# Reading the interface between a minibinder and a Sel1-like protein

The target is a Sel1-like protein from Nitrincola, possibly one domain of it: MRTLGRLLAPLIFWIAYGLFRSPFARSHKARHDFVMKLFRYAADHRSRRALSVYGHLLHFRGDGMQNRIQGALYLQQAADLGDMKAQYQMGKLFEQGYEGFFQQDLLKARHYYSLAARQGHPLALTRLEEGV

The starting design is a 65-residue minibinder: SEEDLKKYTAAQNKARSEVAAAKAAGKSVVEIAKLIDDKAESVPKGPYSDYLIDTYFTLEDKLSQ

Predicted complex (target, then binder):
Amino acid sequence: MRTLGRLLAPLIFWIAYGLFRSPFARSHKARHDFVMKLFRYAADHRSRRALSVYGHLLHFRGDGMQNRIQGALYLQQAADLGDMKAQYQMGKLFEQGYEGFFQQDLLKARHYYSLAARQGHPLALTRLEEGV
Amino acid sequence: SEEDLKKYTAAQNKARSEVAAAKAAGKSVVEIAKLIDDKAESVPKGPYSDYLIDTYFTLEDKLSQ
């Protein structure tokens, strides 16, 4: 049996995402911060969707490089669990390298782009054809 | 604040309009996906940036379906 947190993580993700997209968090910073903590809990307990959603939010808009790198680490986990959007983002990350923390690795870039392309990502096949 | 929420709503509607206009102009799925990808990377930092990022990635998801 998995931990209780792993059993609850999918439910907690959908609660957090529902709150995130509702008026609940929009005009209240404390409520927004609470929703972010729910996303993080779900991501830490291996919810693929939370790893993707929270990973994208942290990677694109996290405060400081450390948080943006943590977002990339969440995205890598989501990609390895089959998340198409995270696979595309990891392809881009390894194609370019990232802040010295992720070294450029074109073999990994092609790997992740290929996974995303097999799932129908609109840009992944184009990146492979352009000679990643 | 109410001003920030209003700005978020306007930005969200603008994002949807831009994608709709690109579709109406006959742009390919790849061209529209690149537009979305570029816009998501350029979202300015602010109290509602998370919601706008989610909006762009939701629009991109619809292209994959």

The site lies mostly on target helices. It runs from Y17, F20, R21, R26 and H32, through H56, L57, F60, R61 and the loop carrying D63, to M84, K85, Y88, K92 and the stretch from H121 to L123. The binder has three helices and meets the site mainly with helix 2, helix 3 and the loop between them.

Nothing here was measured: all structures and effects on binding are a model's predictions. Edits are always to the binder, and each mutant is made from and compared with the working design, the best one so far.

## Helix 3 and its neighbours

What happens when S42N in helix 2 is paired with F57L in helix 3? Predicted affinity increases, and this mutant becomes the working design. Binder F57 rests against target H56 and F60, while the smaller leucine keeps only H56. Position 42 has no steady partner before or after. Other contacts shift both ways, including a new hydrogen bond from binder Y51 to the backbone of target A25. Leucine may let the helix settle better, but neither edit is tested alone.

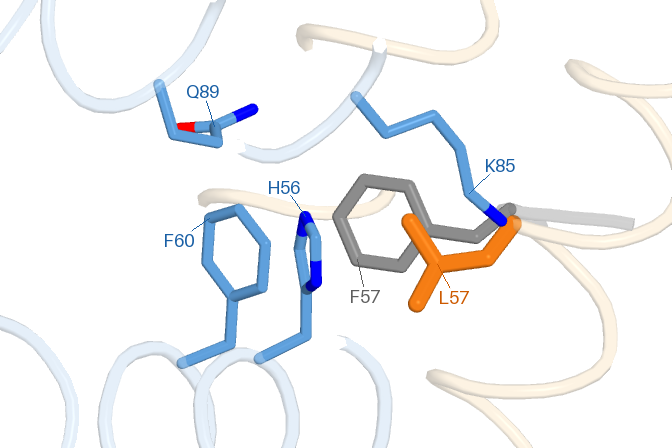
F57L beside target H56, F60, K85 and Q89, with the old side chain gray, the new one orange and target residues blue. In every panel, a dashed line is a polar contact in that particular model; the description keeps to bonds found in a majority of the models.

How does helix 3 respond to E60R and D61P? Predicted affinity falls sharply, and the model cannot place the mutant with confidence. In the working design, E60 grazes target K85 and H121, and D61 forms a salt bridge with that lysine. The edits remove both acids, bring a positive charge near the lysine and put a proline in a helix. Any of these could be responsible.

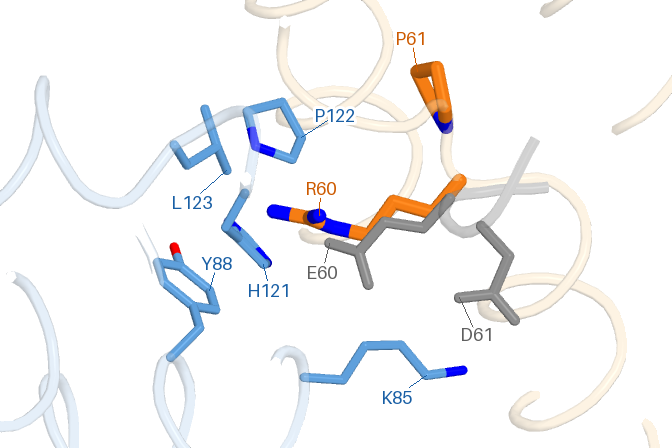
E60R and D61P laid onto the earlier design's pose, near target K85, Y88 and H121.

What about Y8Q in helix 1 together with D61E? This mutant is far less likely to bind, by the model, and its pose is uncertain. Binder Y8 only brushes target R26, and glutamate keeps the charge that binder D61 offers target K85, so the old contacts do not readily explain the loss. The length of the acid may matter, or glutamine may support the binder's fold poorly.

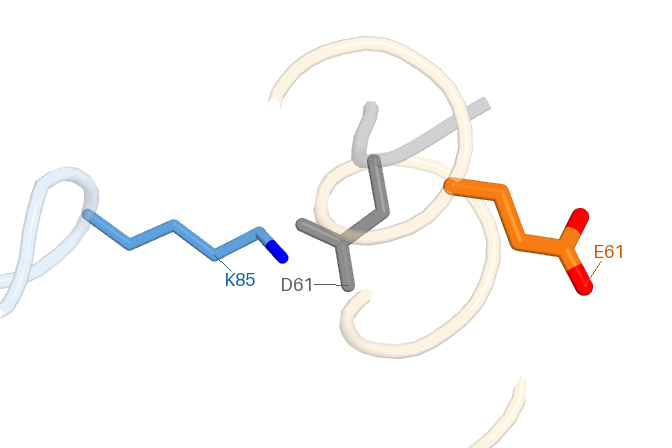
D61E next to target K85.

Does anything change with D54H and S64V, both in helix 3? Predicted affinity stays about level, so neither edit is kept. Histidine gives up the aspartate's salt bridge to target R21, but retains the hydrogen bond to target Y17 and lies against Y17, F20 and R21. Valine makes fuller contact with target M84 and P122 than serine does. The added packing may offset the lost charge pair.

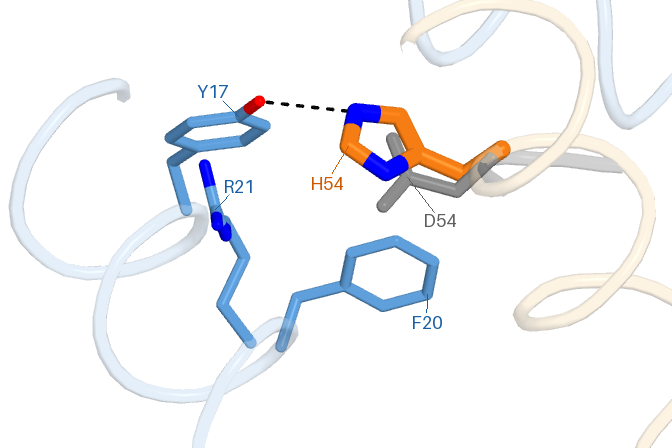
D54H among target Y17, F20 and R21.

What follows from Y51W and I53D, early in helix 3? The pair is predicted to diminish binding greatly, and no reliable pose emerges. Binder Y51 sits among target F20, A25, R26 and H32, while binder I53 covers target L57, F60 and R61. Burying aspartate against that largely nonpolar surface is plausibly costly, although this mutant cannot separate its effect from the tryptophan's.

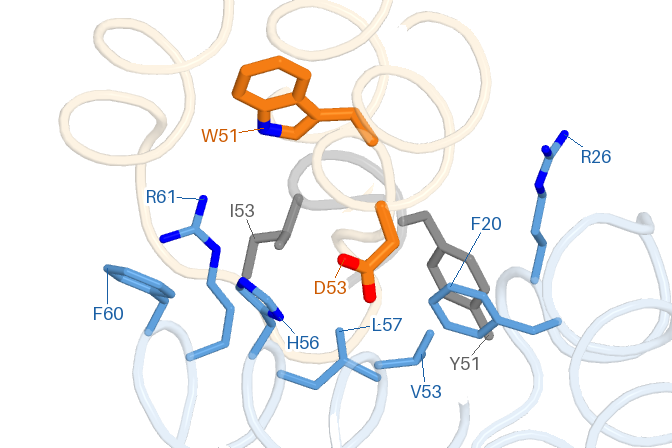
Y51W and I53D with target F20, R26, L57, F60 and R61.

How does T58K in helix 3 fare alone? Predicted affinity hardly moves, and the working design keeps threonine. A hydrogen bond to target R21 gives way to a positive charge close to that arginine, which would ordinarily be unfavourable. Perhaps the flexible lysine eases the repulsion, or new packing between binder D54 and target Y17 compensates.

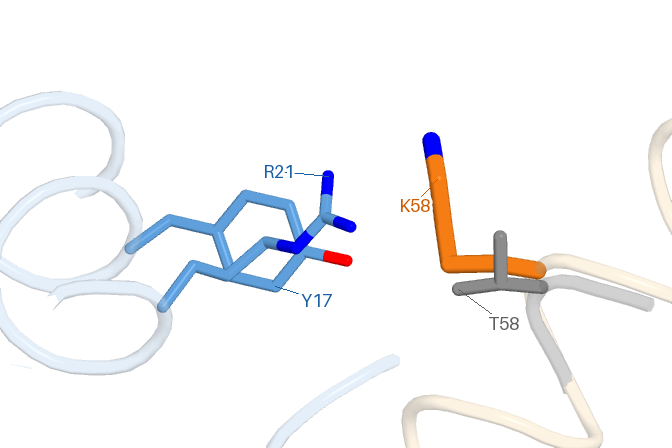
T58K near target Y17 and R21.

## Helix 2 and the surfaces around target F20 and F60

What is the effect of D37P in helix 2 combined with Y51F? Predicted affinity decreases steeply, leaving no trustworthy pose. Binder D37 hydrogen-bonds to target Y88 and pairs with target K92 and R127; proline can do neither and may distort the helix. Phenylalanine lacks the hydroxyl of binder Y51, which hydrogen-bonds to target H32 and the A25 backbone. Either loss could matter.

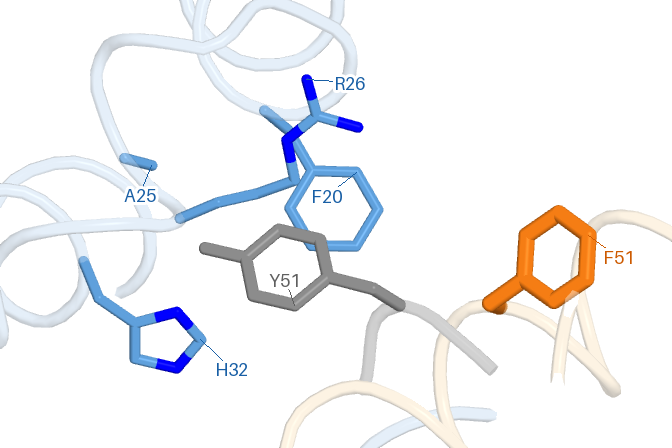
Y51F laid onto the earlier design's pose, among target F20, A25, R26 and H32.

And if Y51F comes with D54Q instead? By the model, binding is again much less likely, and the placement is unreliable. Along with the tyrosine hydroxyl, the binder loses the charge that pairs with target R21. Because the D54H mutant tolerates losing that salt bridge, suspicion leans toward Y51F, though it is never tested alone.

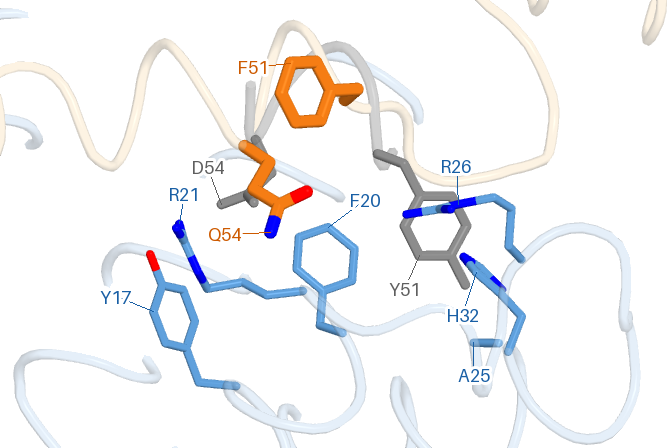
D54Q and Y51F with target Y17, F20, R21 and H32.

Where do I53Y and E60V leave the design? Predicted affinity falls. Tyrosine keeps the isoleucine's contacts with target F60 and R61, but trades target L57 for H56. Valine reaches target P122 while removing an acid near target K85. The ring may fit less well than a branched side chain, and the new contacts evidently do not cover the cost of the pair.

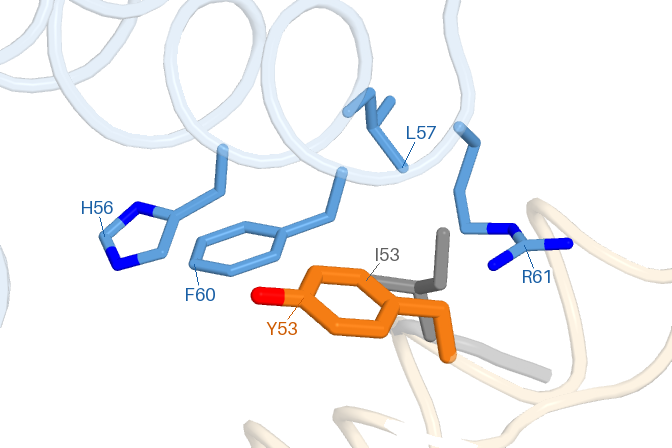
I53Y against target H56, L57, F60 and R61.

What do A33V and E41D do in helix 2? They are predicted to diminish binding. Valine touches target P122 and L123 as alanine does, and the shorter acid still pairs with target K92, so the local contacts offer little explanation. Farther away, binder Y51 loses its hold on target A25, which suggests a small shift of the whole binder.

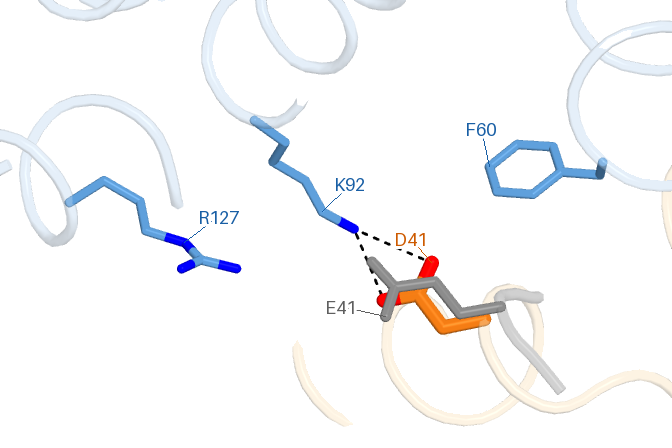
E41D with target F60, K92 and R127.

How does the combination of Y8L and Y51W compare? Predicted affinity rises, and both edits enter the working design. Tryptophan occupies the tyrosine's place among target F20, A25, R26 and H32, replacing its hydrogen bonds with one to the backbone of target F20. Leucine at position 8 still only skims target R26, while binder L5 regains contact with it.

A broad ring that can donate a hydrogen bond plausibly suits this patch, which would also fit the poor showing of both Y51F mutants, although Y8L may contribute. The result also points to I53D as the likelier problem in the earlier Y51W mutant.

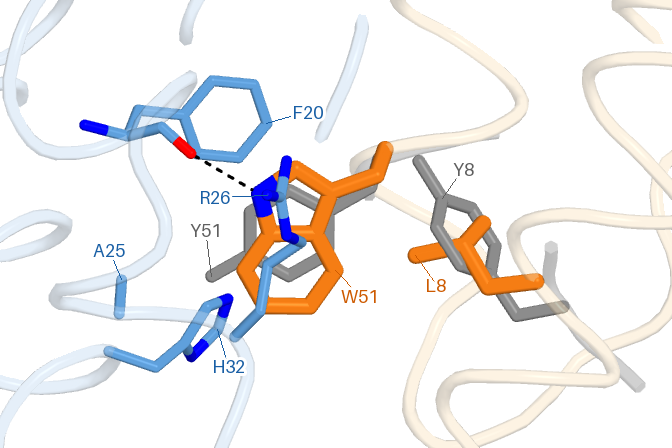
Y51W and Y8L beside target F20, A25, R26 and H32.

What comes of P44D in the loop with L57T in helix 3? The mutant is less likely to bind, by the model. Threonine makes only glancing contact with target H56, where leucine packs, and position 44 remains at the fringe of target R61. Lost nonpolar contact or a loop loosened by removing proline could explain it. Alongside F57L, this tentatively favours a medium-sized nonpolar side chain at binder position 57.

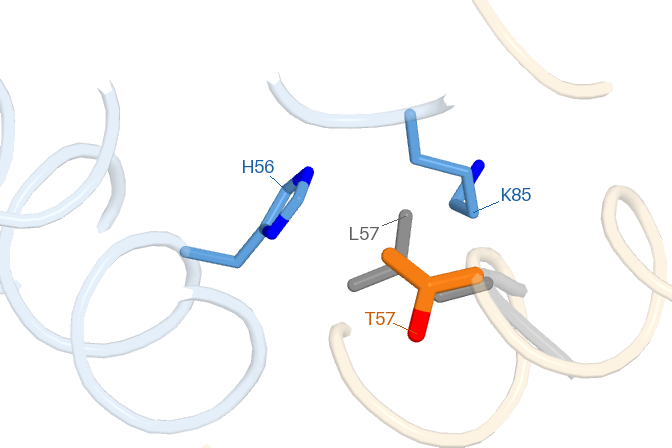
L57T near target H56 and K85.

What if two acids in helix 3 become aromatic, through D50F and D54F? Predicted affinity is essentially unchanged, and the acids stay. Binder F50 gives up the hydrogen bond to target H32 and lies against target M36, L57, R61 and G62. Binder F54 replaces polar bonds to target Y17 and R21 with packing on those residues, F20 and V53. Nonpolar contact seems to balance the lost polar interactions, which include the salt bridge from binder K45 to target D63.

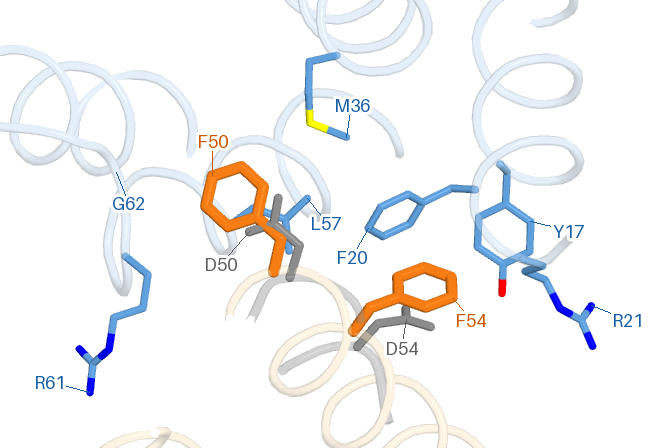
D50F and D54F among target Y17, F20, R21, M36, L57 and R61.

## The loop and the surface around target K85 and L123

Does K34R in helix 2 make a difference? Predicted affinity holds roughly steady, so lysine remains. Arginine preserves the salt bridge to target E130 but loses contact with target L123. Either positive side chain appears adequate here.

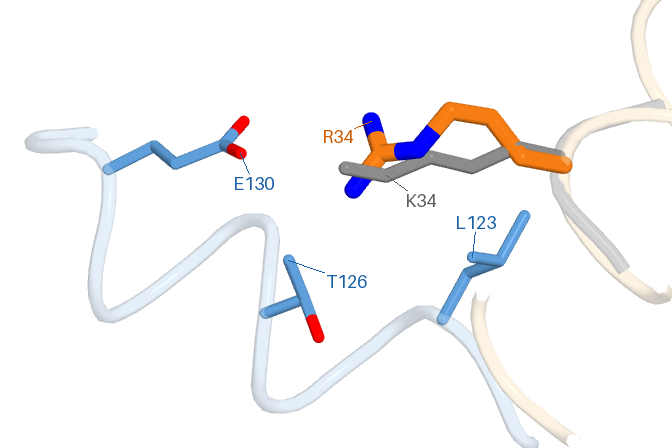
K34R beside target L123, T126 and E130.

How does the loop take K45Y? Predicted affinity decreases sharply, and the model finds no dependable pose. Tyrosine cannot reproduce the lysine's salt bridge to target D63. Yet that bridge also disappears in the D50F and D54F mutant at no net cost, so it may not be the whole explanation. The bulky ring could also be hard to accommodate beside the target's loop.

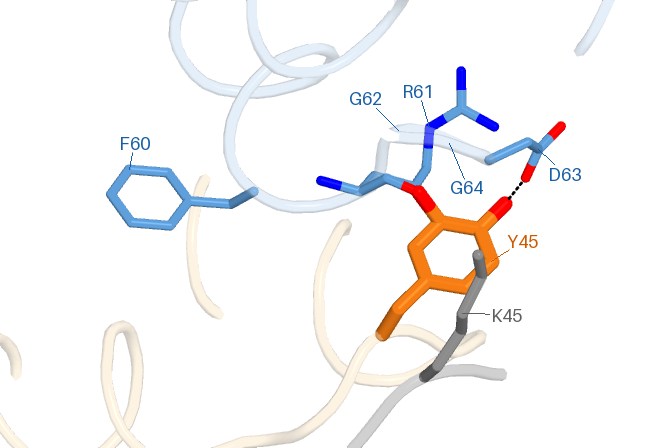
K45Y near target R61, G62, D63 and G64.

What does I53F do by itself? It is predicted to diminish binding. Like tyrosine, phenylalanine touches target H56, F60 and R61 but loses the isoleucine's contact with target L57. With the edit isolated, the inference is firmer: this position seems to need the shape of a branched aliphatic side chain as well as its nonpolar character.

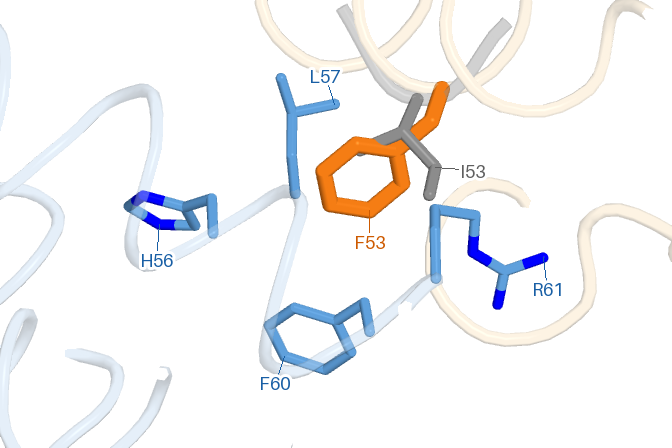
I53F against target H56, L57, F60 and R61.

What is the result of D37S with E60K? Predicted affinity falls a long way. Serine loses the aspartate's hydrogen bond to target Y88 and salt bridge to target K92, and scarcely reaches target L123. Lysine makes only faint contact with target Y88 and H121, and the binder's loop contacts rearrange. Both edits make the binder less negative near target K85 and K92, a plausible shared cause.

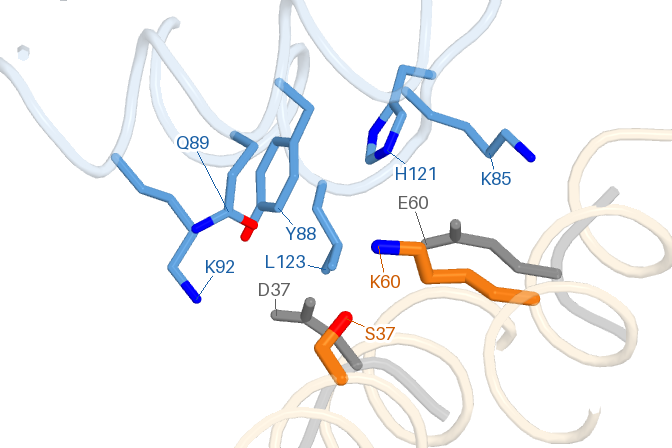
D37S and E60K with target K85, Y88, K92, H121 and L123.

How does S64F, near the end of helix 3, perform? It is predicted to boost binding and joins the working design. Where serine hardly reaches the target, phenylalanine settles against target M84, K85, H121 and P122. Binder L57 also gains a backbone hydrogen bond with target K85. The ring probably covers surface that smaller side chains leave open, consistent with the lack of a net gain when S64V accompanies D54H.

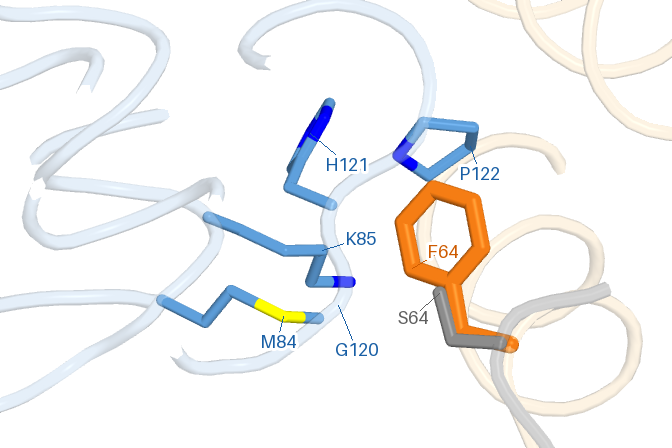
S64F among target M84, K85, H121 and P122.

What happens with Y48Q in the loop and E60G in helix 3? Predicted affinity decreases, and neither edit is kept. Binder Y48 lies against target R26 and hydrogen-bonds to its backbone, while binder E60 now forms a salt bridge with target K85. Neither replacement holds a steady contact, and backbone hydrogen bonds with target R61 and K85 also disappear. Both edits may contribute, with glycine possibly weakening the helix too.

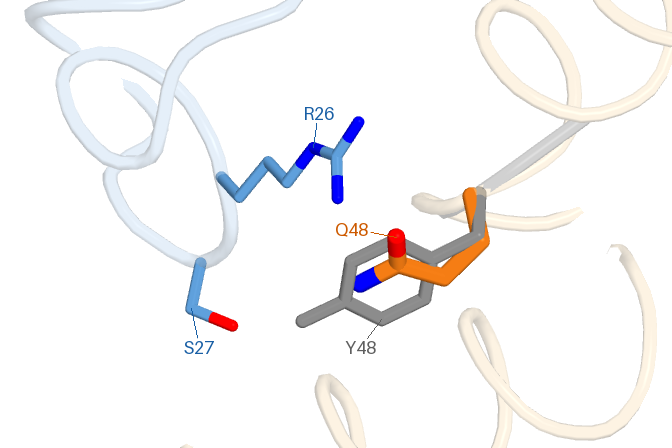
Y48Q beside target R26 and S27.

## The interface as a whole

The best design carries Y8L, S42N, Y51W, F57L and S64F, and has a confidently modelled interface and far higher predicted affinity than the start: SEEDLKKLTAAQNKARSEVAAAKAAGKSVVEIAKLIDDKAENVPKGPYSDWLIDTYLTLEDKLFQ

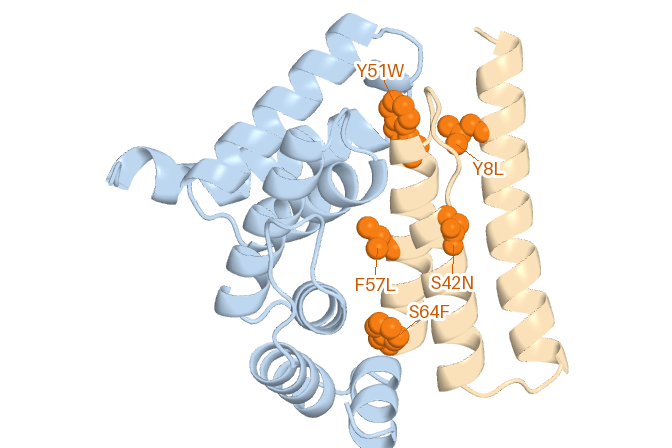
The whole final complex, with the target pale blue, the binder pale orange and side chains that differ from the start as orange spheres.

The predictions favour an aromatic side chain toward each end of helix 3. Binder F64 covers the patch around target M84 and P122, and is the only gain traced to a single edit. Binder W51 offers a ring and a hydrogen-bond donor near target F20. Between them, aliphatic side chains fare best: isoleucine at position 53 against target L57 and F60, and probably leucine at position 57 against target H56.

Around this core, the model favours acids at binder positions 37, 41, 60 and 61, facing target K92 and K85, and tyrosine at 48 against target R26, though all of that evidence comes from paired edits. Binder positions 34 and 58 show some latitude, and 50 and 54 can together trade polar bonds for aromatic packing.

The predictions argue most directly against a ring at binder position 53 and tyrosine at 45. With less certainty about the individual causes, they also disfavour aspartate at 53, phenylalanine at 51, prolines in the contacting helices, and removing or resizing the acids that face the target's lysines.